This site on septicolysin from Ignatzschineria poses a problem of mixed chemistry. Its largely helical surface sets tryptophan and methionine, which favor nonpolar company, among amides and charged groups that need polar partners or water. A binder has to cover the first kind without stranding the second.

The target sequence: MNSITLGEALNNRADLQTKIAQLITRLGDNIKVQEGDAPALSPQTLKMELFAAIDALGALIERINKTNIATDFDERRKLSEALIERENLMKKRQVVQQMIDKASENSNRYSMSEIKFISVVNVEALSKEYDQLSKLWRELDNQIQAINWRTELL

The starting design, an 85-residue minibinder: SAIERGKELYRRTKDKPKAQRIVYMAFYGFKNLALDLKDDKKFREEAYEEAMEKVEEGEKEVGEEAKEDLEELKRILEELDEELQ

In silico complex, binder last:
């Protein structure tokens, strides 16, 4: 059995994305040379490697998506749904952090009329909300990562 | 690099499921979050502390053969955290 886990597949996806970025840079660096020189690497060979990596990434993403949809997270949710919830928790957390940052900004900027800005939000309540969102995200992420580690990629 | 050493540790602990689970949960959990959210220092520091807690709790569960693996994991996590500062 030469199967890999979902966790390994996710790591391979990240590695392929990095490889593609590197190949794009190398391809660009080898398009032109100084007159009289030859490129260090053939652009045709680099392009073939790049397109193969793009195809491999697409195939891997398809298998990852199929696995996420088919895998149970708990009695009510598939893994794909839990991943969306984790993403939403992070987005909400970032919104709350931005509100805290805005409410905490130094308002010493001068205005023509010396108008002072005041905060209309409760920073202490926002800070508690930030901590709760962070806790929920970490609890969900820990469960997702455990499933990723033990789940066979389809 | 710390990332490559963590990947190697993950691969070489394949025959030690309890140790490998800890390596996965701590190393990849921290690495992926820290690289994606490098601008959120507080959240990154909390992720580092949680990763270290997972390793320390795991040290109580693994046999003697895996204790060196978890010591190396701690060094990898420390080095990665320093690289991100």
């Amino acid at each position: 059995m030469n199967s890999i886990t979902l966790g390994e597949a996710l790591n391979n996806r990240a590695d392929l994305q990095t490889k593609i970025a590197q190949l794009i840079t190398r391809l660009g660096d080898n398009i032109k040379v100084q007159e009289g020189d030859a490129p260090a690497l053939s652009p045709q060979t680099l392009k073939m490697e790049l397109f193969a990596a793009i195809d491999a990434l697409g195939a891997l993403i398809e298998r990852i998506n199929k696995t996420n949809i088919a895998t149970d997270f708990d009695e009510r949710r598939k893994l794909s749904e839990a991943l969306i919830e984790r993403e939403n928790l992070m987005k909400k957390r970032q919104v709350v952090q931005q509100m805290i940052d805005k409410a905490s900004e130094n308002s010493n900027r001068y205005s023509m009329s010396e108008i002072k800005f005041i905060s209309v939000v409760n920073v202490e309540a926002l800070s508690k909300e930030y901590d709760q969102l962070s806790k929920l995200w970490r609890e969900l992420d820990n469960q997702i990562q455990a499933i990723n580690w033990r789940t066979e990629l389809l | 690099s710390a990332i490559e050493r963590g990947k190697e540790l993950y691969r070489r602990t394949k025959d030690k499921p309890k140790a490998q689970r800890i390596v996965y949960m701590a190393f990849y959990g921290f690495k992926n979050l820290a690289l994606d959210l490098k601008d959120d220092k507080k959240f990154r520091e909390e992720a580092y502390e949680e990763a270290m807690e997972k390793v320390e709790e795991g040290e109580k569960e693994v046999g003697e053969e895996a204790k060196e693996d978890l010591e190396e994991l701690k060094r990898i996590l420390e080095e990665l955290d320093e690289e991100l500062q």

All structures and outcomes here are computed predictions, and none has been checked by experiment.

At the start, binder helix 2 lays Arg21, Tyr24 and Met25 against the target's stretch from Asn142 to Trp149, while helix 1 reaches target Glu8 and Asp15. Binder Leu33, Leu37 and Phe43 cover a patch around target Met90 and Trp137, with salt bridges nearby. Each mutant carries one substitution in the binder and is compared with the working design, the best sequence so far.

## Glutamine at position 29

The substitution p.Gly29Gln is predicted to be strongly deleterious. Binder Gly29, in helix 2, has no steady contact with the target, and the mutant cannot be placed on the target with confidence. Glutamine may crowd a spot that suits glycine's lack of a side chain, but no reliable contacts are available to show this. Glycine stays.

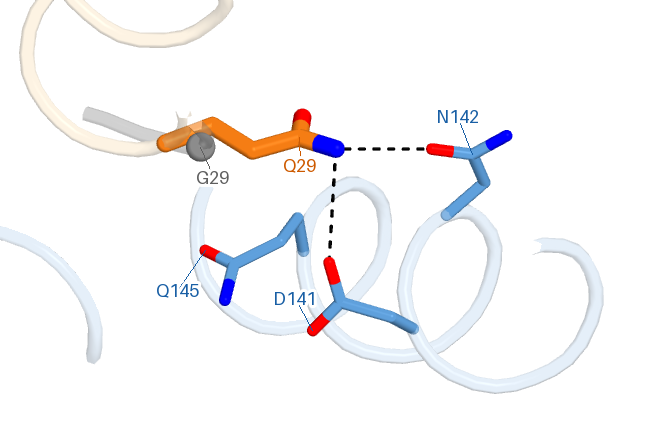
Binder p.Gly29Gln with target Asp141, Asn142 and Gln145; close-ups show the old side chain in gray, the new in orange and target residues in blue. Throughout, dashed lines are the polar contacts of just the one model drawn; a bond that most other predictions lack is treated as absent in the text.

## Arginine at position 43

With p.Phe43Arg, predicted binding is far weaker. Binder Phe43, in helix 3, nestles against target Met90, Arg93, Ser134 and Trp137, whereas the mutant yields no trustworthy complex. Arginine probably sacrifices aromatic packing while bringing a positive charge close to target Arg93. The substitution is dropped.

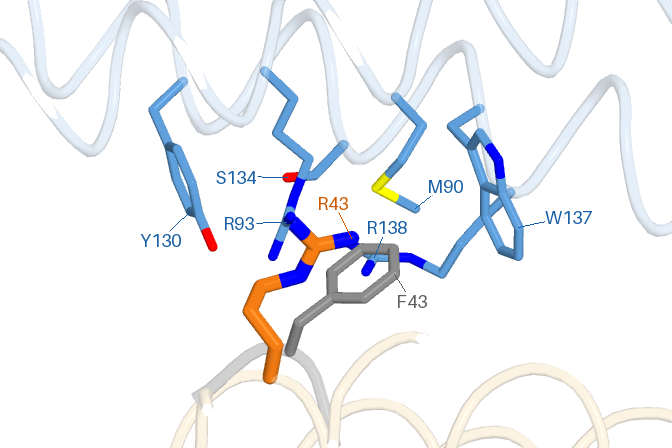
Binder p.Phe43Arg laid onto the earlier design's pose, with target residues including Met90, Arg93 and Trp137.

## Histidine at position 37

The substitution p.Leu37His is predicted to be beneficial and enters the working design. This binder loop residue rests against target Met90 before and after, while binder Phe43 loses its contact with target Ser134. The contacts do not explain the gain, though a polar ring may suit a partly exposed loop better than leucine does.

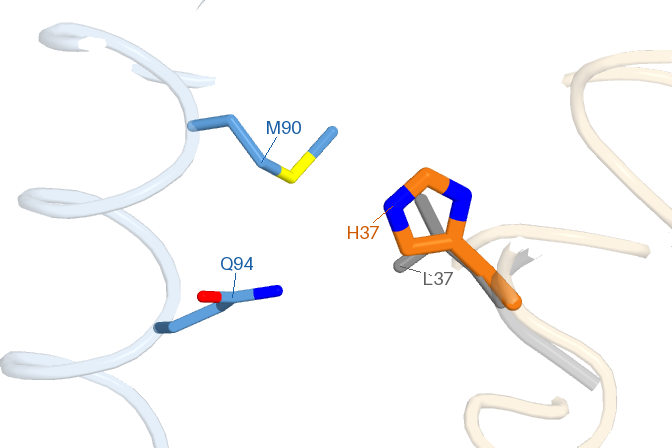
Binder p.Leu37His with target Met90 and Gln94.

## Lysine at position 21

Predicted binding is stronger with p.Arg21Lys. At this helix 2 position, both side chains lie against target Trp149, and both carry a positive charge. The unchanged contact leaves the reason open; perhaps the slimmer lysine fits more easily along the indole ring. The working design now carries Lys21 alongside His37.

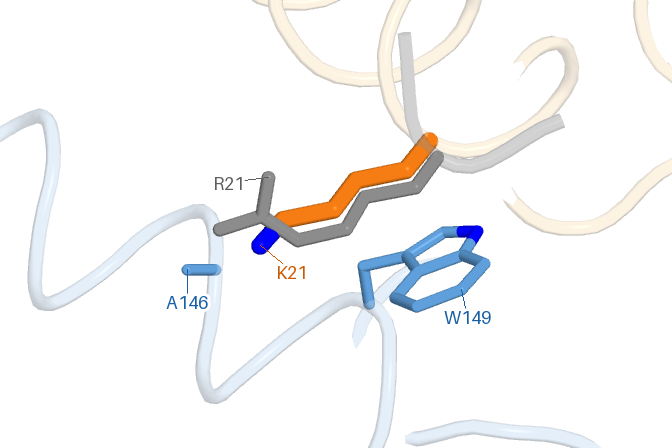
Binder p.Arg21Lys with target Ala146 and Trp149.

## Asparagine at position 28

The p.Tyr28Asn mutant has weaker predicted binding. Binder Tyr28, in helix 2, leans on target Asn11, which the shorter asparagine only grazes. Binder Asn32 also loses the hydrogen bond it makes to that residue in the working design. A bond gained between binder Glu50 and target Asn142 apparently cannot compensate, and tyrosine stays.

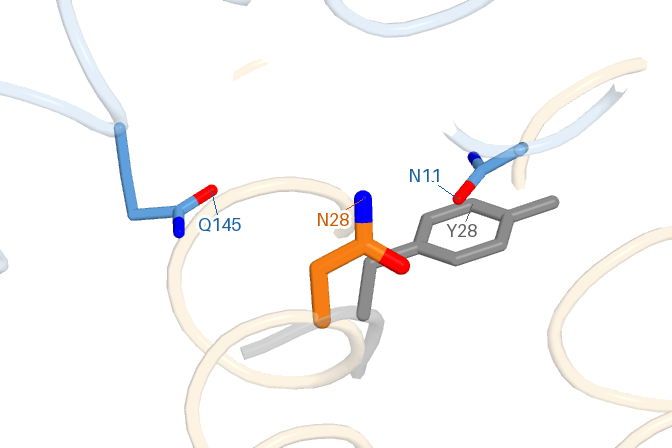
Binder p.Tyr28Asn with target Asn11 and Gln145.

## Lysine at position 46

Reversing a charge with p.Glu46Lys is predicted to be highly deleterious. In the working design, Glu46 of helix 3 forms a salt bridge with target Arg93 and a hydrogen bond to target Tyr130. Lysine instead sits near the positive target Arg138. Binder Asp40 and Lys42 also lose their respective salt bridge to Arg93 and packing against Tyr130. Repulsion probably unsettles the whole network, and glutamate is kept.

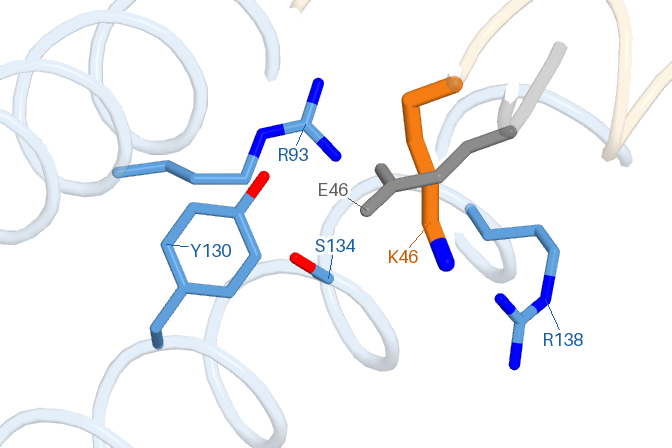
Binder p.Glu46Lys with target Arg93, Tyr130, Ser134 and Arg138.

## Glutamine at position 29, on a new background

Made in the presence of binder Lys21 and His37, p.Gly29Gln weakens predicted binding. Where glycine makes no steady contact, glutamine now hydrogen-bonds to target Asp141, and binder Glu50 gains a bond to target Asn142. New hydrogen bonds need not repay the cost of fitting and dehydrating a larger side chain, which may be the trouble on both backgrounds. Glycine again stays.

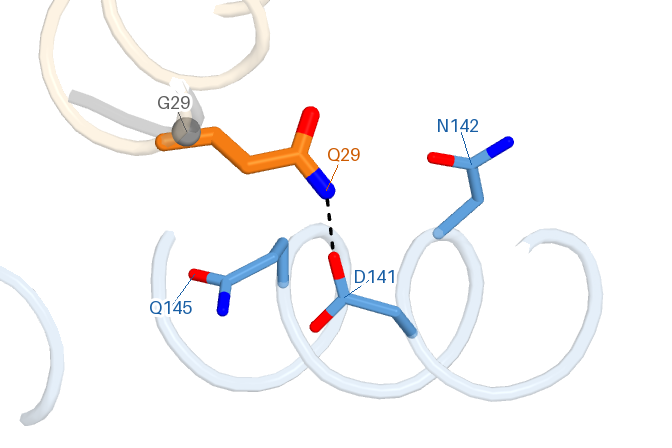
Binder p.Gly29Gln with target Asp141, Asn142 and Gln145.

## Glutamate at position 74

The substitution p.Lys74Glu is predicted to be neutral. The position lies in binder helix 4, and neither side chain steadily touches the target. Even a charge reversal can matter little when it has no partner across the interface. The working design keeps lysine.

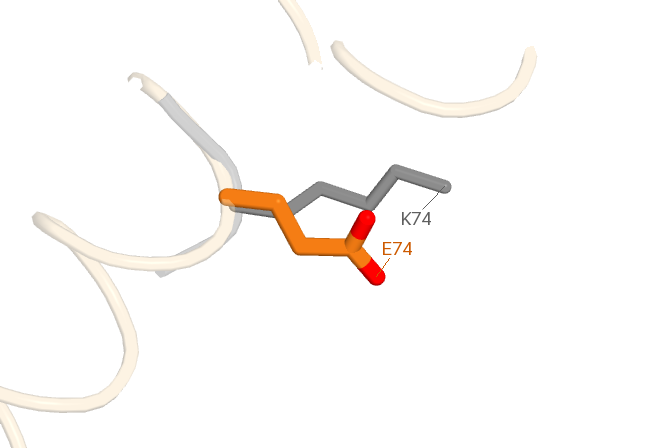
Binder p.Lys74Glu, with no target residue close enough to be drawn.

## Asparagine at position 40

Predicted binding is about the same with p.Asp40Asn. This binder loop residue trades a salt bridge with target Arg93 for a hydrogen bond to target Gln97. Elsewhere, binder Asn32 loses its bond to target Asn11, and binder Phe43 its packing against target Trp137. The new bond may offset these losses, suggesting that this salt bridge is replaceable. Aspartate is retained.

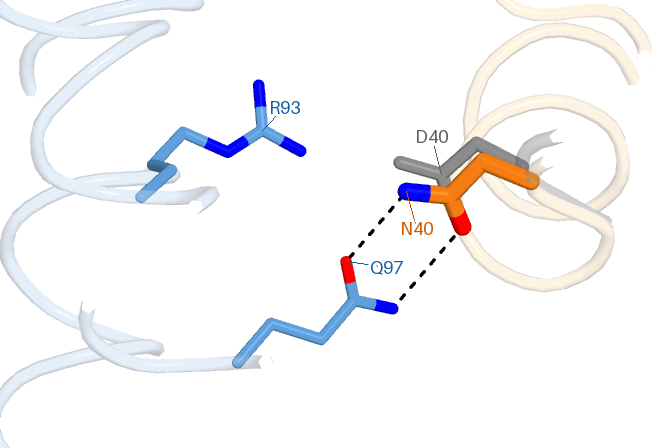
Binder p.Asp40Asn with target Arg93 and Gln97.

## Tyrosine at position 43

Adding a hydroxyl through p.Phe43Tyr makes predicted binding much weaker. Phenylalanine contacts target Met90, Arg93 and Trp137, but tyrosine keeps only Arg93, whose salt bridge with binder Asp40 disappears. Taken with the arginine mutant, this suggests a snug site that accepts neither extra length nor a polar tip. Phenylalanine remains.

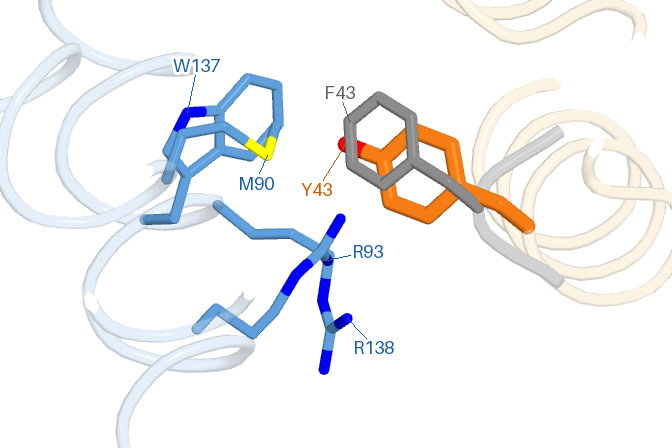
Binder p.Phe43Tyr with target Met90, Arg93, Trp137 and Arg138.

## Arginine at position 28

The substitution p.Tyr28Arg is predicted to be strongly deleterious. In place of tyrosine's packing against target Asn11, arginine hydrogen-bonds to it and touches target Leu10, but approaches the like charge of target Arg13. Binder Tyr10 and Asn32 lose their hydrogen bonds, although binder Asp40, Lys42 and Glu50 gain polar contacts. Both mutants at this position lack the ring, and added repulsion may explain why arginine fares worse than asparagine. It is not adopted.

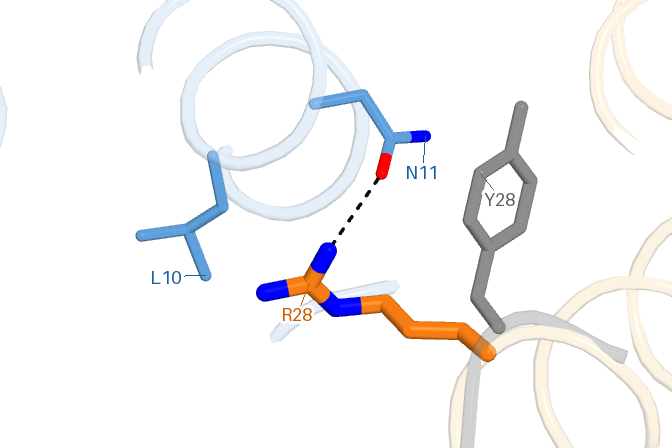
Binder p.Tyr28Arg with target Leu10 and Asn11.

## Alanine at position 20

Predicted binding is far weaker for p.Gln20Ala. Both residues merely brush target Trp149 from helix 2, so local contacts do not explain the result. Farther off, binder Tyr10 loses its hydrogen bond and packing with target Glu8, which forms a salt bridge with binder Lys14. Glutamine may help to position helix 1, and it is kept.

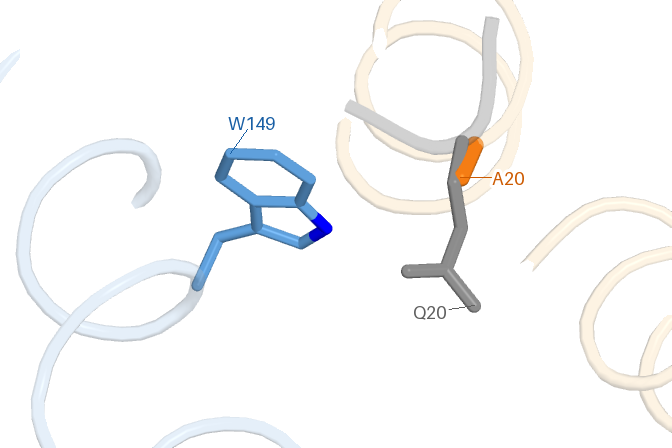
Binder p.Gln20Ala with target Trp149.

## Glutamate at position 47

The p.Ala47Glu mutant leaves predicted binding essentially unchanged. Binder Ala47, in helix 3, has no steady target contact, whereas glutamate lies against target Trp137 and forms a salt bridge with target Arg138. The cost of stripping water from a carboxylate may cancel what these contacts offer. Alanine stays in the working design.

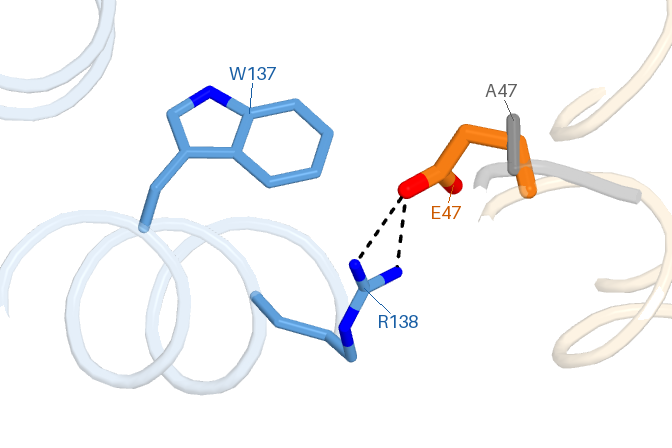
Binder p.Ala47Glu with target Trp137 and Arg138.

## Aspartate at position 24

The substitution p.Tyr24Asp is predicted to be severely deleterious. From helix 2, binder Tyr24 spans target Gly7, Gln145, Asn148 and Trp149. In a shifted pose, aspartate hydrogen-bonds to target Asn11 and Trp149 but packs only against the latter. Binder Lys7 and Tyr28 gain contacts with target Asp15, while binder Tyr10 leaves target Glu8 and binder Met25 leaves target Asn142. The broad ring seems to set how the binder sits, and it is retained.

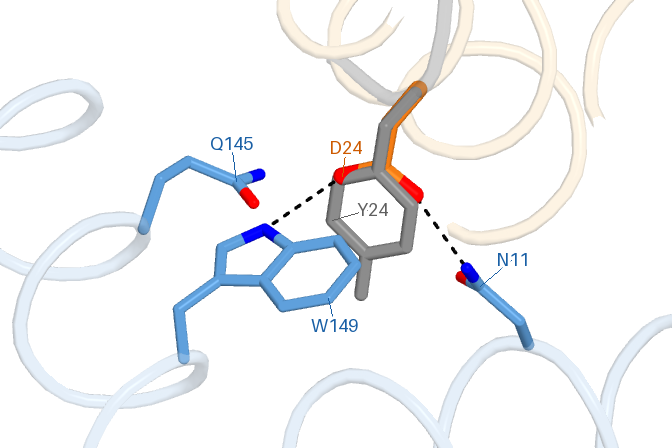
Binder p.Tyr24Asp, with the old binder laid onto the new pose, and target Asn11, Gln145 and Trp149.

## Arginine at position 25

Much weaker predicted binding follows p.Met25Arg. Binder Met25, in helix 2, fits against target Asn142, Gln145 and Ala146, and no dependable binding arrangement emerges with arginine. Although some of those partners are polar, the space between them probably suits a flexible nonpolar chain better than a longer, charged one. Methionine stays.

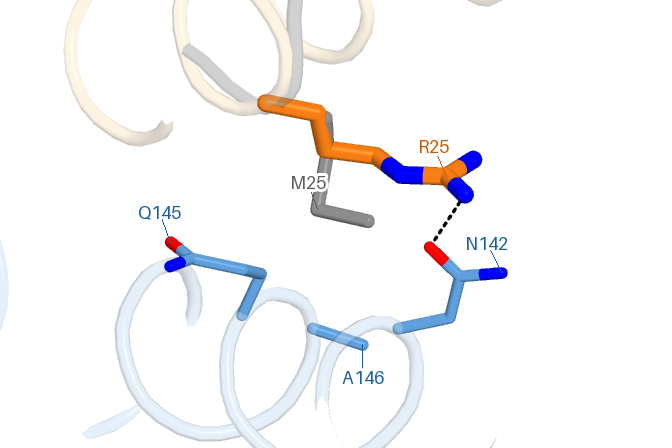
Binder p.Met25Arg with target Asn142, Gln145 and Ala146.

## Arginine at position 24

With p.Tyr24Arg, predicted binding weakens sharply. Of tyrosine's target partners, arginine keeps only Trp149, and the pose moves. Binder Tyr10 and Lys21 lose their contacts, while salt bridges form from binder Lys31 and Asp36 to target Asp15 and Arg13, respectively. Since either charge at position 24 displaces the binder, the missing aromatic surface is the likely common cause. Tyrosine is kept.

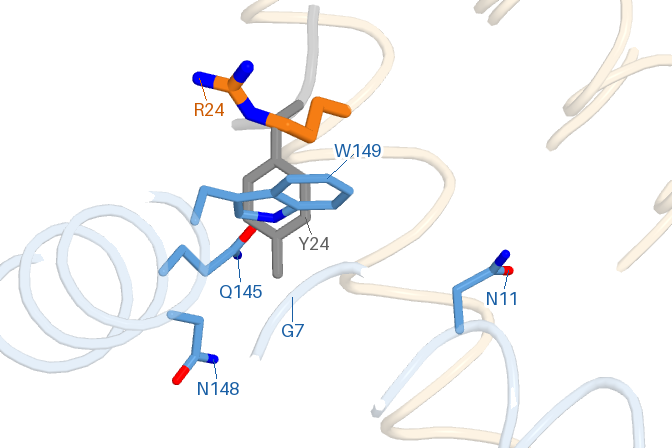
Binder p.Tyr24Arg with target Gly7, Asn11, Gln145, Asn148 and Trp149.

## Threonine at position 21

The substitution p.Lys21Thr is predicted to be highly deleterious. Binder Lys21 lies along target Trp149, but the threonine mutant finds no convincing placement. Lysine and arginine are both long and positive, so short, neutral threonine may lack the reach or charge to engage the ring. Its branched side chain is also less favorable in a helix. Lysine remains.

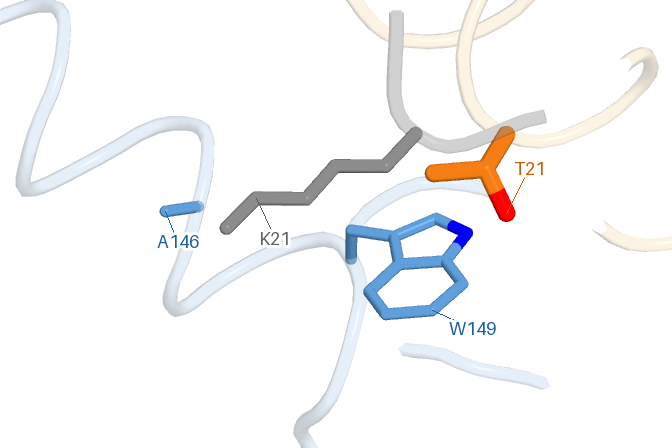
Binder p.Lys21Thr with target Ala146 and Trp149.

## What this target wants from a binder

The best design overall carries p.Arg21Lys and p.Leu37His, and its predicted binding is far stronger than that of the starting design, with a confidently modelled interface.

Its sequence: SAIERGKELYRRTKDKPKAQKIVYMAFYGFKNLALDHKDDKKFREEAYEEAMEKVEEGEKEVGEEAKEDLEELKRILEELDEELQ

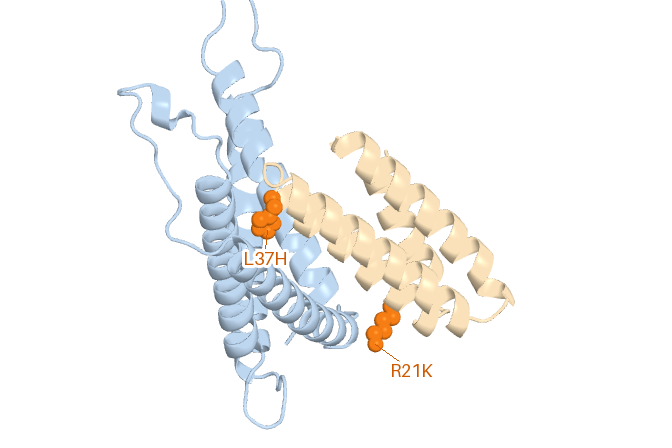
The whole final complex, with the target in pale blue, the binder in pale orange and side chains that differ from the start as orange spheres.

Along binder helix 2, the predictions favor lysine at 21 against target Trp149, tyrosine at 24 spanning target Gly7 to Trp149, methionine at 25 beside target Ala146, and tyrosine at 28 over target Asn11. They also favor keeping binder Gln20 and Gly29, despite their scant direct contact. Binder Tyr10 loses its bond to target Glu8 in several poorly faring mutants, although no substitution tests it alone.

Around target Met90, Arg93 and Trp137, the predictions favor phenylalanine at binder position 43, histidine over leucine at 37, and an acidic side chain at 46. Binder positions 40, 47 and 74 tolerate the substitutions tried.

They disfavor replacing the aromatic rings at binder positions 24 and 28, adding a polar tip at 43 or a charge at 25, using a short residue such as threonine at 21, and pointing positive charge at target Arg13, Arg93 or Arg138. On this surface, the predictions favor preserving close packing and matched charges over simply adding hydrogen bonds or salt bridges.